Researcher: What is the starting design, and how does it sit? It is a 63-residue minibinder against a DinB-like domain-containing protein from Bacillaceae.

Target: MDHHEQVRQQLIKSVSGLSDEQLNTRAAKGSWTIAQVLEHLYLIETSIAAMIAHTVKHGESQPVEEKPIHLTVDRSKKVEAPDFARPDNRFFTRHELEEKLHQSRQRLRQITEQANPADLEAKSFPHPIFGPLNLKQWVEFVGYHEQRHLAQIEEIKAQLP

Starting binder: MSERFREGIERFLEPLFEPLKEEFSPEQIYQLFLAFMADYGIDPEEVRELVESFLKEKYRRRR

Predicted complex (target, then binder):
Amino acid sequence: MDHHEQVRQQLIKSVSGLSDEQLNTRAAKGSWTIAQVLEHLYLIETSIAAMIAHTVKHGESQPVEEKPIHLTVDRSKKVEAPDFARPDNRFFTRHELEEKLHQSRQRLRQITEQANPADLEAKSFPHPIFGPLNLKQWVEFVGYHEQRHLAQIEEIKAQLP
Amino acid sequence: MSERFREGIERFLEPLFEPLKEEFSPEQIYQLFLAFMADYGIDPEEVRELVESFLKEKYRRRR
């Protein structure tokens, strides 16, 4: 099983025992709620899938060096946005967030499964820290990014009343 | 805060716009751009006006 799929299973398992109230509880001043972290994961995955789809259709074949994207999990102790930059501050149910995450993952799978495998390795778009990543590495990045935020969710869970 | 910082952010945002505009509204793209900035430890308050200006230029209509 691919790493990003393994991380998604761990993510869903991590939140499956929580009530909707717990998902939306701000455990500490200035921190995200678990619901906000899940919404953020949906937004990032959805945008990466859109960029992969565009790059498959329009990108140039210019292979780039693989980058150490696994460092995405190691470089951030706590990656939190200020309050005004957080995802929507409304109440989210677990059902609606899991449906969103299912939809963004289905889109990522569909785009990568339908793409020519040579294009996934030969086409790229830039990451702000690593520089250009090929499309295969972008899919792997989704897993490492989600893994970093899973650790954030575990920290929030430990602080829930 | 510097001209180099602003140019770096715009260079990052430029390739993202065309793919996202096909699927997302201007408000959604604004939110996605801020989410990306937050993930990299960039204070969205420092870039909010830059992101707004970038999007206004992309959607600019002829008189």
């Amino acid at each position: 099983m691919d790493h990003h799929e393994q991380v998604r299973q761990q993510l869903i398992k991590s939140v499956s025992g929580l009530s909707d109230e717990q998902l939306n509880t701000r455990a500490a001043k200035g921190s995200w709620t678990i619901a906000q972290v899940l919404e953020h994961l949906y937004l990032i995955e959805t945008s990466i899938a859109a960029m992969i789809a565009h790059t498959v259709k329009h990108g140039e074949s210019q292979p780039v060096e693989e980058k150490p994207i696994h460092l995405t999990v190691d470089r951030s102790k706590k990656v939190e946005a200020p309050d005004f930059a957080r995802p929507d501050n409304r109440f989210f149910t677990r059902h609606e967030l899991e449906e969103k995450l299912h939809q963004s993952r289905q889109r990522l799978r569909q785009i990568t499964e339908q793409a020519n495998p040579a294009d996934l390795e030969a086409k790229s778009f830039p990451h702000p820290i690593f520089g250009p990543l090929n499309l295969k590495q972008w899919v792997e990045f989704v897993g490492y990014h989600e893994q970093r935020h899973l650790a954030q969710i575990e920290e929030i869970k430990a602080q829930l009343p | 805060m510097s001209e180099r910082f602003r140019e770096g952010i715009e260079r990052f945002l430029e390739p993202l716009f065309e793919p996202l505009k096909e699927e997302f509204s201007p408000e959604q793209i604004y939110q996605l751009f801020l989410a990306f900035m937050a993930d990299y430890g960039i204070d969205p308050e420092e870039v909010r006006e830059l992101v707004e200006s970038f999007l206004k230029e992309k959607y600019r209509r002829r008189r």

Modeller: All structures and binding outcomes here are computed, not measured. The binder's first helix lies against target Met51, His54, Pro126 and Pro128. Its second covers target Leu43, Ile44 and Ser47 and points binder Asp39 into a histidine cluster. Its third meets the target loop around Phe84.

Researcher: The first round changes binder glutamate 18 to methionine and phenylalanine 36 to leucine. Glu18 grazes target His54, and Phe36 rests on target Ile44 and Ser47. How would engagement change?

Modeller: It is predicted to weaken greatly, with no reliable placement, so the start stays. Leucine may fill the ring's space poorly, though neither substitution is tested alone.

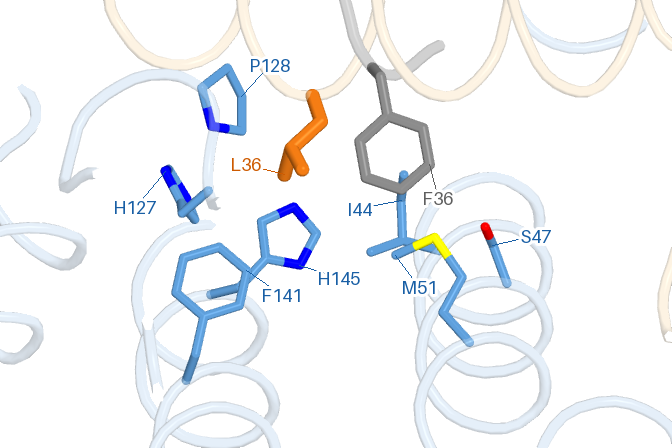
Phenylalanine 36 to leucine near target Ile44 and Ser47, with the old side chain gray, the new one orange and target residues blue. These views use one predicted model apiece and draw its polar contacts as dashes; only those that persist from model to model count as bonds in the text.

Researcher: Next, leucine 20 goes to alanine and glutamate 22 to leucine. Leu20 meets target Ser47, while Glu22 has no regular partner. What is the consequence?

Modeller: Decline, in predicted binding. The variant has no dependable pose and is dropped. Alanine probably gives up packing that a leucine at 22 cannot replace.

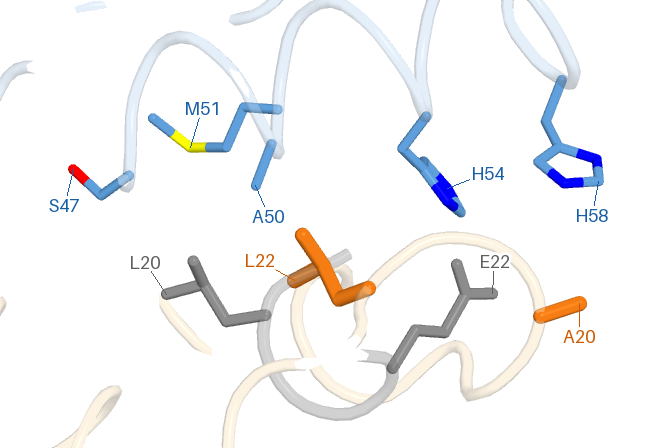
Leucine 20 to alanine and glutamate 22 to leucine, overlaid on the earlier pose near target Ser47 and His54.

Researcher: Take glutamate 22 to tyrosine with aspartate 39 to histidine. Unlike the free Glu22, Asp39 hydrogen-bonds to target His40, His145 and His149 and forms a salt bridge with Arg148. Will this bind worse?

Modeller: Yes, far worse by prediction, and it is set aside with its position unresolved. A small, negative carboxylate suits histidine donors and a positive arginine. A bulkier, mostly neutral histidine likely cannot stand in.

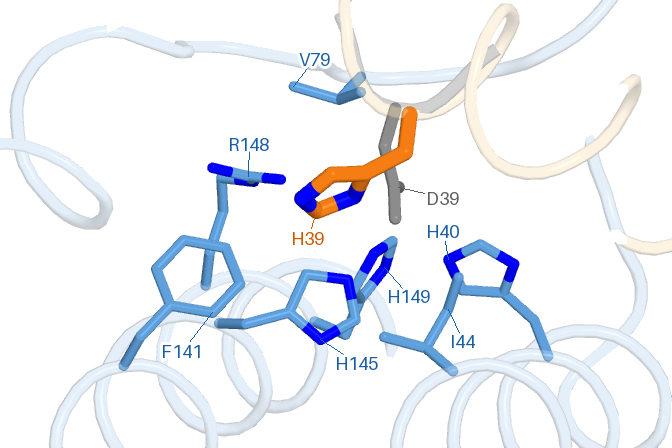
Aspartate 39 to histidine, overlaid on the earlier pose near target His40, His145, Arg148 and His149.

Researcher: What about proline 19 to tryptophan and aspartate 39 to threonine? Pro19 lies against target Met51 and His54, and Asp39 holds that polar network. Improvement or regression?

Modeller: A large predicted regression, again without a trustworthy pose, so the start remains. Uncharged threonine probably cannot sustain the network, though tryptophan's bulk may also cost something.

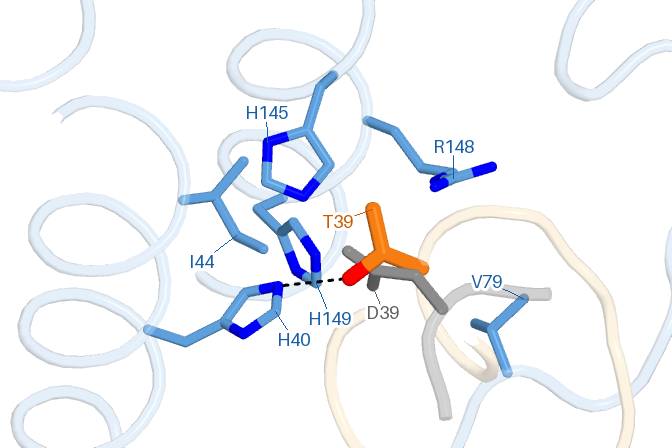
Aspartate 39 to threonine among target His40, His145, Arg148 and His149.

Researcher: Now glutamate 18 and proline 19 both go to asparagine. Both border target His54, and Pro19 also meets Met51. Which binds more strongly, this or the best design so far?

Modeller: Neither; they are predicted to be equivalent, and the start is kept. Asn18 loses its light touch, while Asn19 retains proline's partners, suggesting that this packing does not require proline.

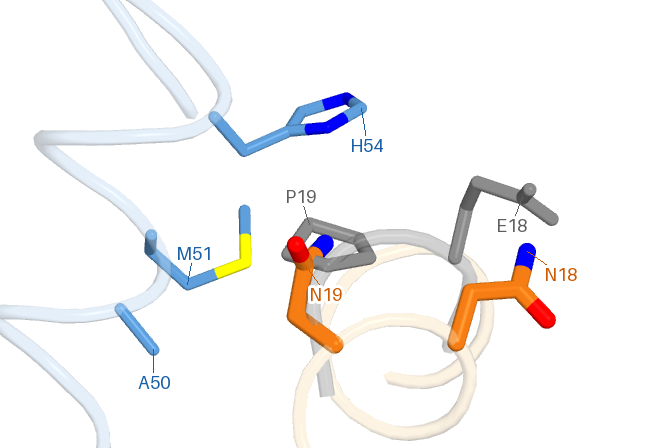
Glutamate 18 and proline 19 to asparagine beside target Ala50, Met51 and His54.

Researcher: How would glutamate 22 to alanine and aspartate 43 to histidine change engagement? Glu22 has no stable contact, and Asp43 brushes target Pro82.

Modeller: Predicted engagement is about unchanged, so neither is adopted. Ala22 stays free, and His43 only skims target Val79 and Pro82. Both positions seem peripheral.

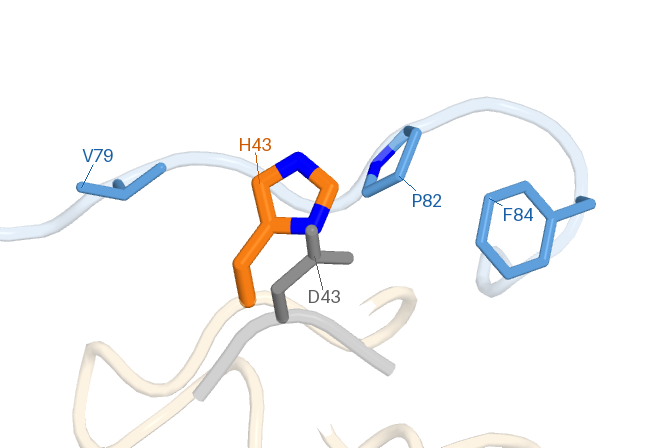
Aspartate 43 to histidine near target Val79, Pro82 and Phe84.

Researcher: This round combines glutamate 22 to lysine, glutamate 23 to tyrosine, leucine 32 to tyrosine and aspartate 43 to glycine. Besides those peripheral sites, it alters Glu23's salt bridge to target Arg107 and Leu32's contact with target Leu43. In a word?

Modeller: Decline, as computed, with no clear placement, so it is discarded. Tyrosine cannot form that salt bridge, which is a plausible cause, but the other substitutions could contribute.

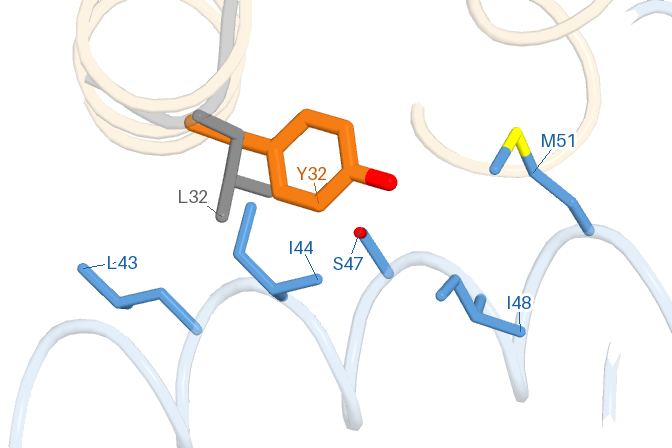
Leucine 32 to tyrosine, overlaid on the earlier pose near target Leu43, Ile44 and Ser47.

Researcher: Consider glutamate 18 to proline and alanine 38 to leucine. Glu18 grazes target His54, and Ala38 sits on target Ala81. Is binding going to be worse?

Modeller: No, it is predicted to be better, making this the best design so far. Pro18 still only grazes His54, whereas Leu38 spans target Val79, Ala81 and Ala85. Fuller coverage of that nonpolar loop may help, but proline's share cannot be separated.

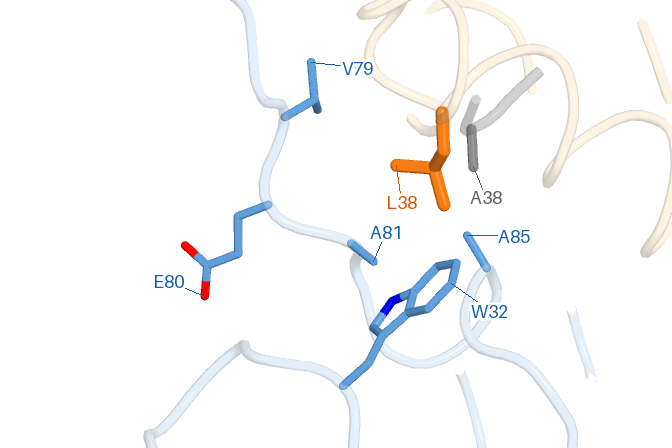
Alanine 38 to leucine beside target Trp32, Val79, Ala81 and Ala85.

Researcher: On that design, leucine 32 goes to glutamate and arginine 48 to aspartate. Leu32 touches target Leu43 and Ser47, and Arg48 leans on target Phe84. Improvement or regression?

Modeller: A severe regression in modelled binding, so neither is kept. No reliable pose emerges. A charge beside the nonpolar target Leu43 may be costly, and aspartate may be too short to replace arginine's contact.

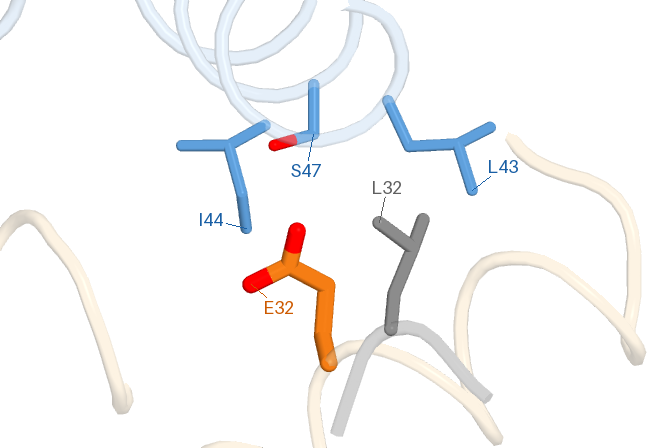
Leucine 32 to glutamate, overlaid on the earlier pose near target Leu43, Ile44 and Ser47.

Researcher: Next come phenylalanine 5 to leucine and proline 15 to lysine. Phe5 has no consistent partner, and Pro15 rests on target Pro126. How does this rank against the best design so far?

Modeller: The variant is predicted to bind more strongly and carries forward. Leu5 just reaches target Pro128 and Ile129, Lys15 keeps Pro126, and binder Tyr40 gains target Phe141. Removing a proline may let the helix settle differently, though neither substitution is isolated.

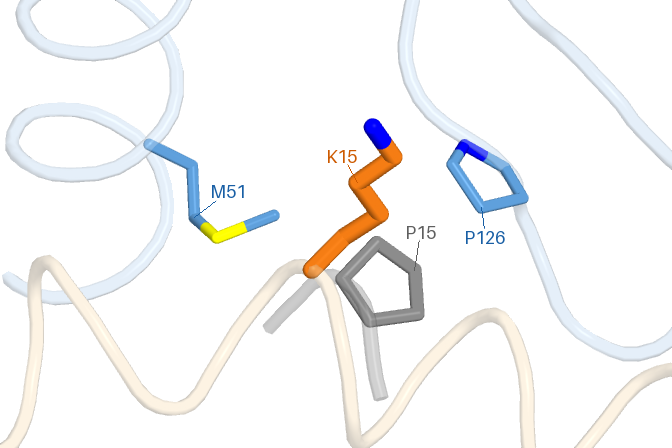
Proline 15 to lysine near target Met51 and Pro126.

Researcher: How would phenylalanine 12 to tyrosine and tyrosine 40 to aspartate affect engagement? Both original rings contact target Pro128, and Tyr40 also meets target His127 and Phe141.

Modeller: Predicted engagement weakens sharply, leaving the placement uncertain, and both are dropped. Aspartate likely suits this ring-rich patch poorly, and the added hydroxyl at 12 might also interfere.

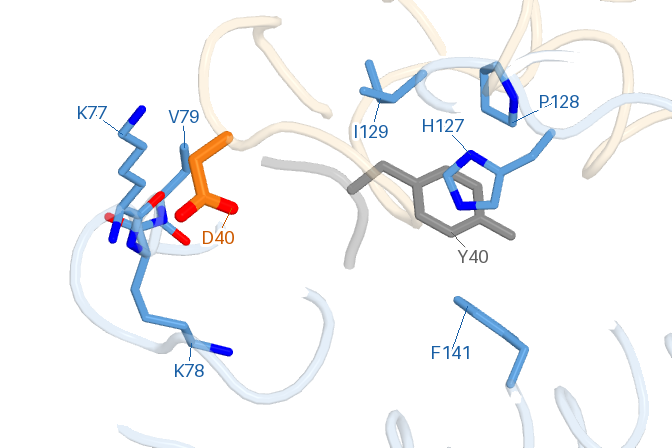
Tyrosine 40 to aspartate, overlaid on the earlier pose near target His127, Pro128 and Phe141.

Researcher: Then proline 19 to alanine and arginine 48 to lysine. Pro19 touches target Ala50, Met51 and His54, and Arg48 touches target Phe84. A verdict on the effect?

Modeller: Improvement, by prediction, and both stay. Ala19 keeps Met51 and His54, and Lys48 keeps Phe84, so contacts do not explain the gain. Alanine's preference for helices might contribute.

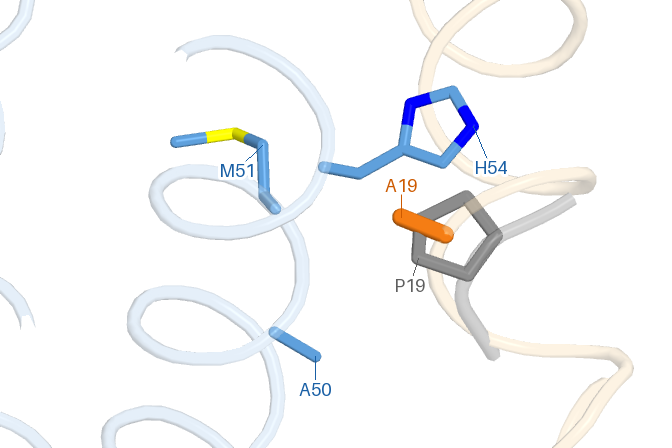
Proline 19 to alanine beside target Ala50, Met51 and His54.

Researcher: Take isoleucine 9 to leucine and proline 18 to lysine. The originals lightly touch target Pro128 and His54, respectively. Will this bind worse?

Modeller: Yes, it is expected to, and it is not kept. Leu9 sits more firmly on Pro128 and Lys18 still skims His54, but binder Phe36 loses packing with target Ser47, as does binder Asp39 with target His40. The second helix may be seated less well.

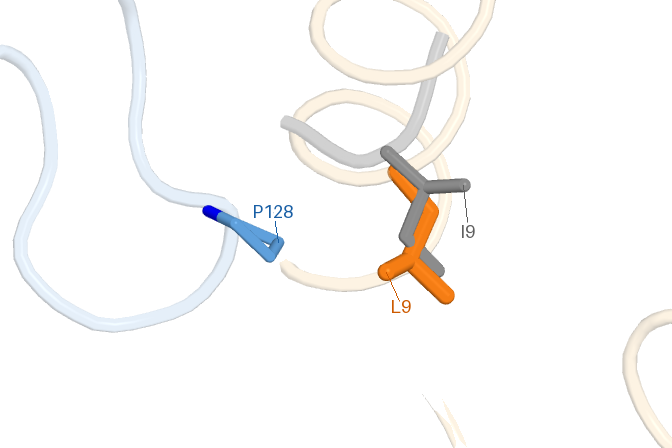
Isoleucine 9 to leucine near target Pro128.

Researcher: This round changes isoleucine 9 to leucine, lysine 15 to leucine, proline 44 to glycine and arginine 61 to lysine. Ile9 brushes target Pro128, Lys15 meets target Phe125 and Pro126, Pro44 covers target Pro82, Phe84 and Ala85, and Arg61 is free. Improvement or regression?

Modeller: A large predicted regression, so all are discarded. Leu9 presses on Pro128, Leu15 keeps only Pro126, Gly44 hardly reaches its partners, and Lys61 stays free. Losing proline's surface and rigidity is one possible cause.

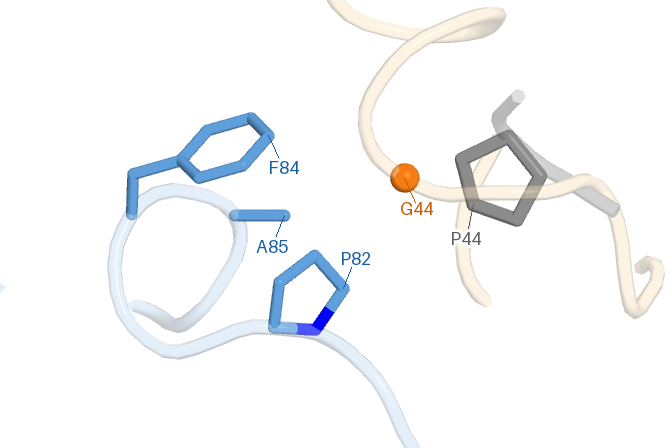
Proline 44 to glycine beside target Pro82, Phe84 and Ala85.

Researcher: Now lysine 15 to alanine, glutamine 31 to aspartate, leucine 32 to glutamine and lysine 48 to glutamate. Lys15 meets target Phe125 and Pro126, and Leu32 meets target Leu43. Gln31 hydrogen-bonds to the backbone of target Phe84, a residue Lys48 also touches. Which design binds more strongly?

Modeller: The variant, as modelled, and it becomes the best design so far. Ala15 keeps lysine's partners, Asp31 lies against target Leu43, and Gln32 makes only glancing contacts. Glu48 forms a salt bridge with target Arg86, and binder Phe12 gains target Trp138. The charge pairing plausibly helps, but the credit belongs to the set.

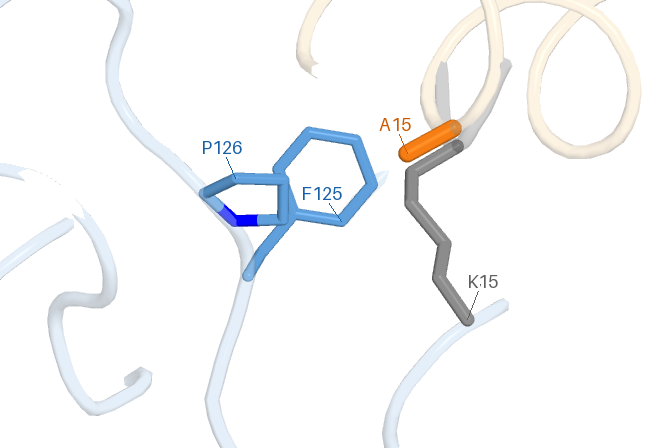
Lysine 15 to alanine beside target Phe125 and Pro126.

Researcher: How would glutamate 22 to aspartate and phenylalanine 36 to methionine change engagement? Glu22 remains free, while Phe36 now covers target Ile44, Ser47 and Ile48.

Modeller: It weakens in the prediction, so neither stays. Asp22 finds no partner, and Met36 retains only Ile44. As with leucine, a nonpolar chain seems unable to replace the broad ring.

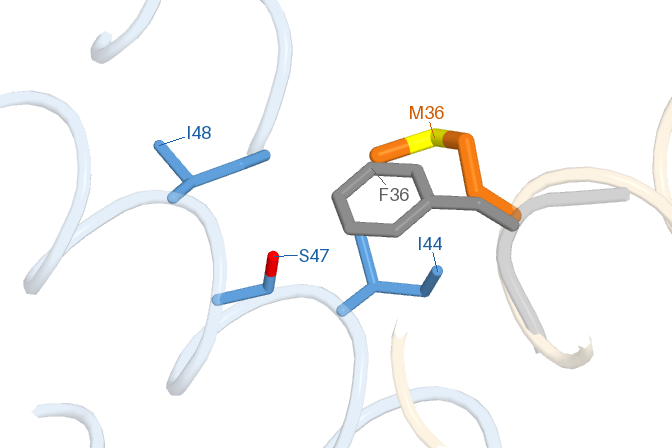
Phenylalanine 36 to methionine near target Ile44, Ser47 and Ile48.

Researcher: Consider aspartate 31 to lysine, leucine 34 to phenylalanine, phenylalanine 36 to tyrosine and aspartate 39 to glycine. Asp31 touches target Leu43, Leu34 touches target Phe84, Phe36 covers the same patch, and Asp39 holds its polar network. In a word?

Modeller: Decline, predicted to be steep, so none is kept. Lys31 grazes target Arg86 and Asp88, and Phe34 meets target Ala85. Tyr36 keeps target Ile44 but shifts to Pro128 and Phe141, hydrogen-bonding to His127. Gly39 offers only a backbone hydrogen bond to target Arg148. The lost carboxylate is a likely cause, consistent with the other Asp39 replacements, though none comes alone.

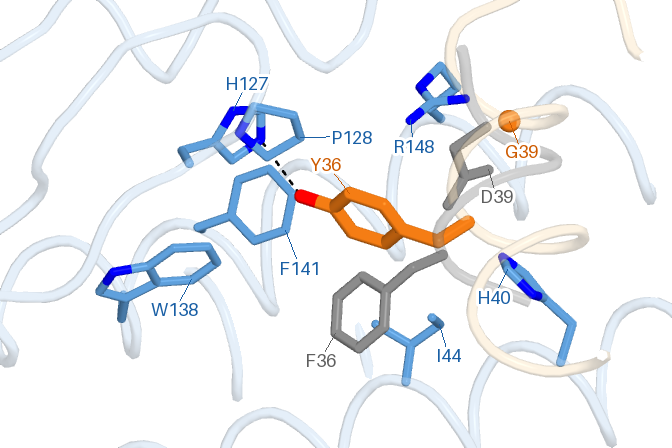
Phenylalanine 36 to tyrosine and aspartate 39 to glycine near target His40, Ile44, His127 and Arg148.

Researcher: Which design is best overall?

Modeller: The one carrying Leu5, Ala15, Pro18, Ala19, Asp31, Gln32, Leu38 and Glu48. It is predicted to bind far better than the start, with a confidently modelled interface.

Final binder: MSERLREGIERFLEALFPALKEEFSPEQIYDQFLAFMLDYGIDPEEVEELVESFLKEKYRRRR

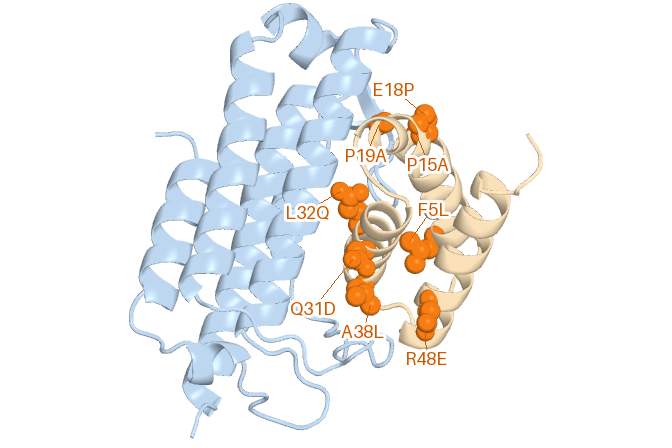
The final complex, with the target pale blue, the binder pale orange and side chains that differ from the start as orange spheres.

Researcher: What does this target want from a binder?

Modeller: The predictions favor an aspartate at binder position 39, facing target His40, His145, His149 and Arg148, with aromatic rings around it. Binder Phe36 covers target Ile44, Ser47 and Ile48, binder Tyr40 lies on target His127, Pro128 and Ile129, and binder Phe12 meets target Phe125, Pro128 and Trp138.

They also favor binder Leu20 against target Ser47, binder Leu38 and Pro44 against the target's Phe84 loop, and glutamates at 23 and 48 opposite target Arg107 and Arg86. Alanine suffices at binder positions 15 and 19.

They argue against replacing Asp39, removing the rings at 36 or 40, shrinking 20 or 44, or putting glutamate at 32. Because the substitutions always come in groups, each of these preferences remains an inference.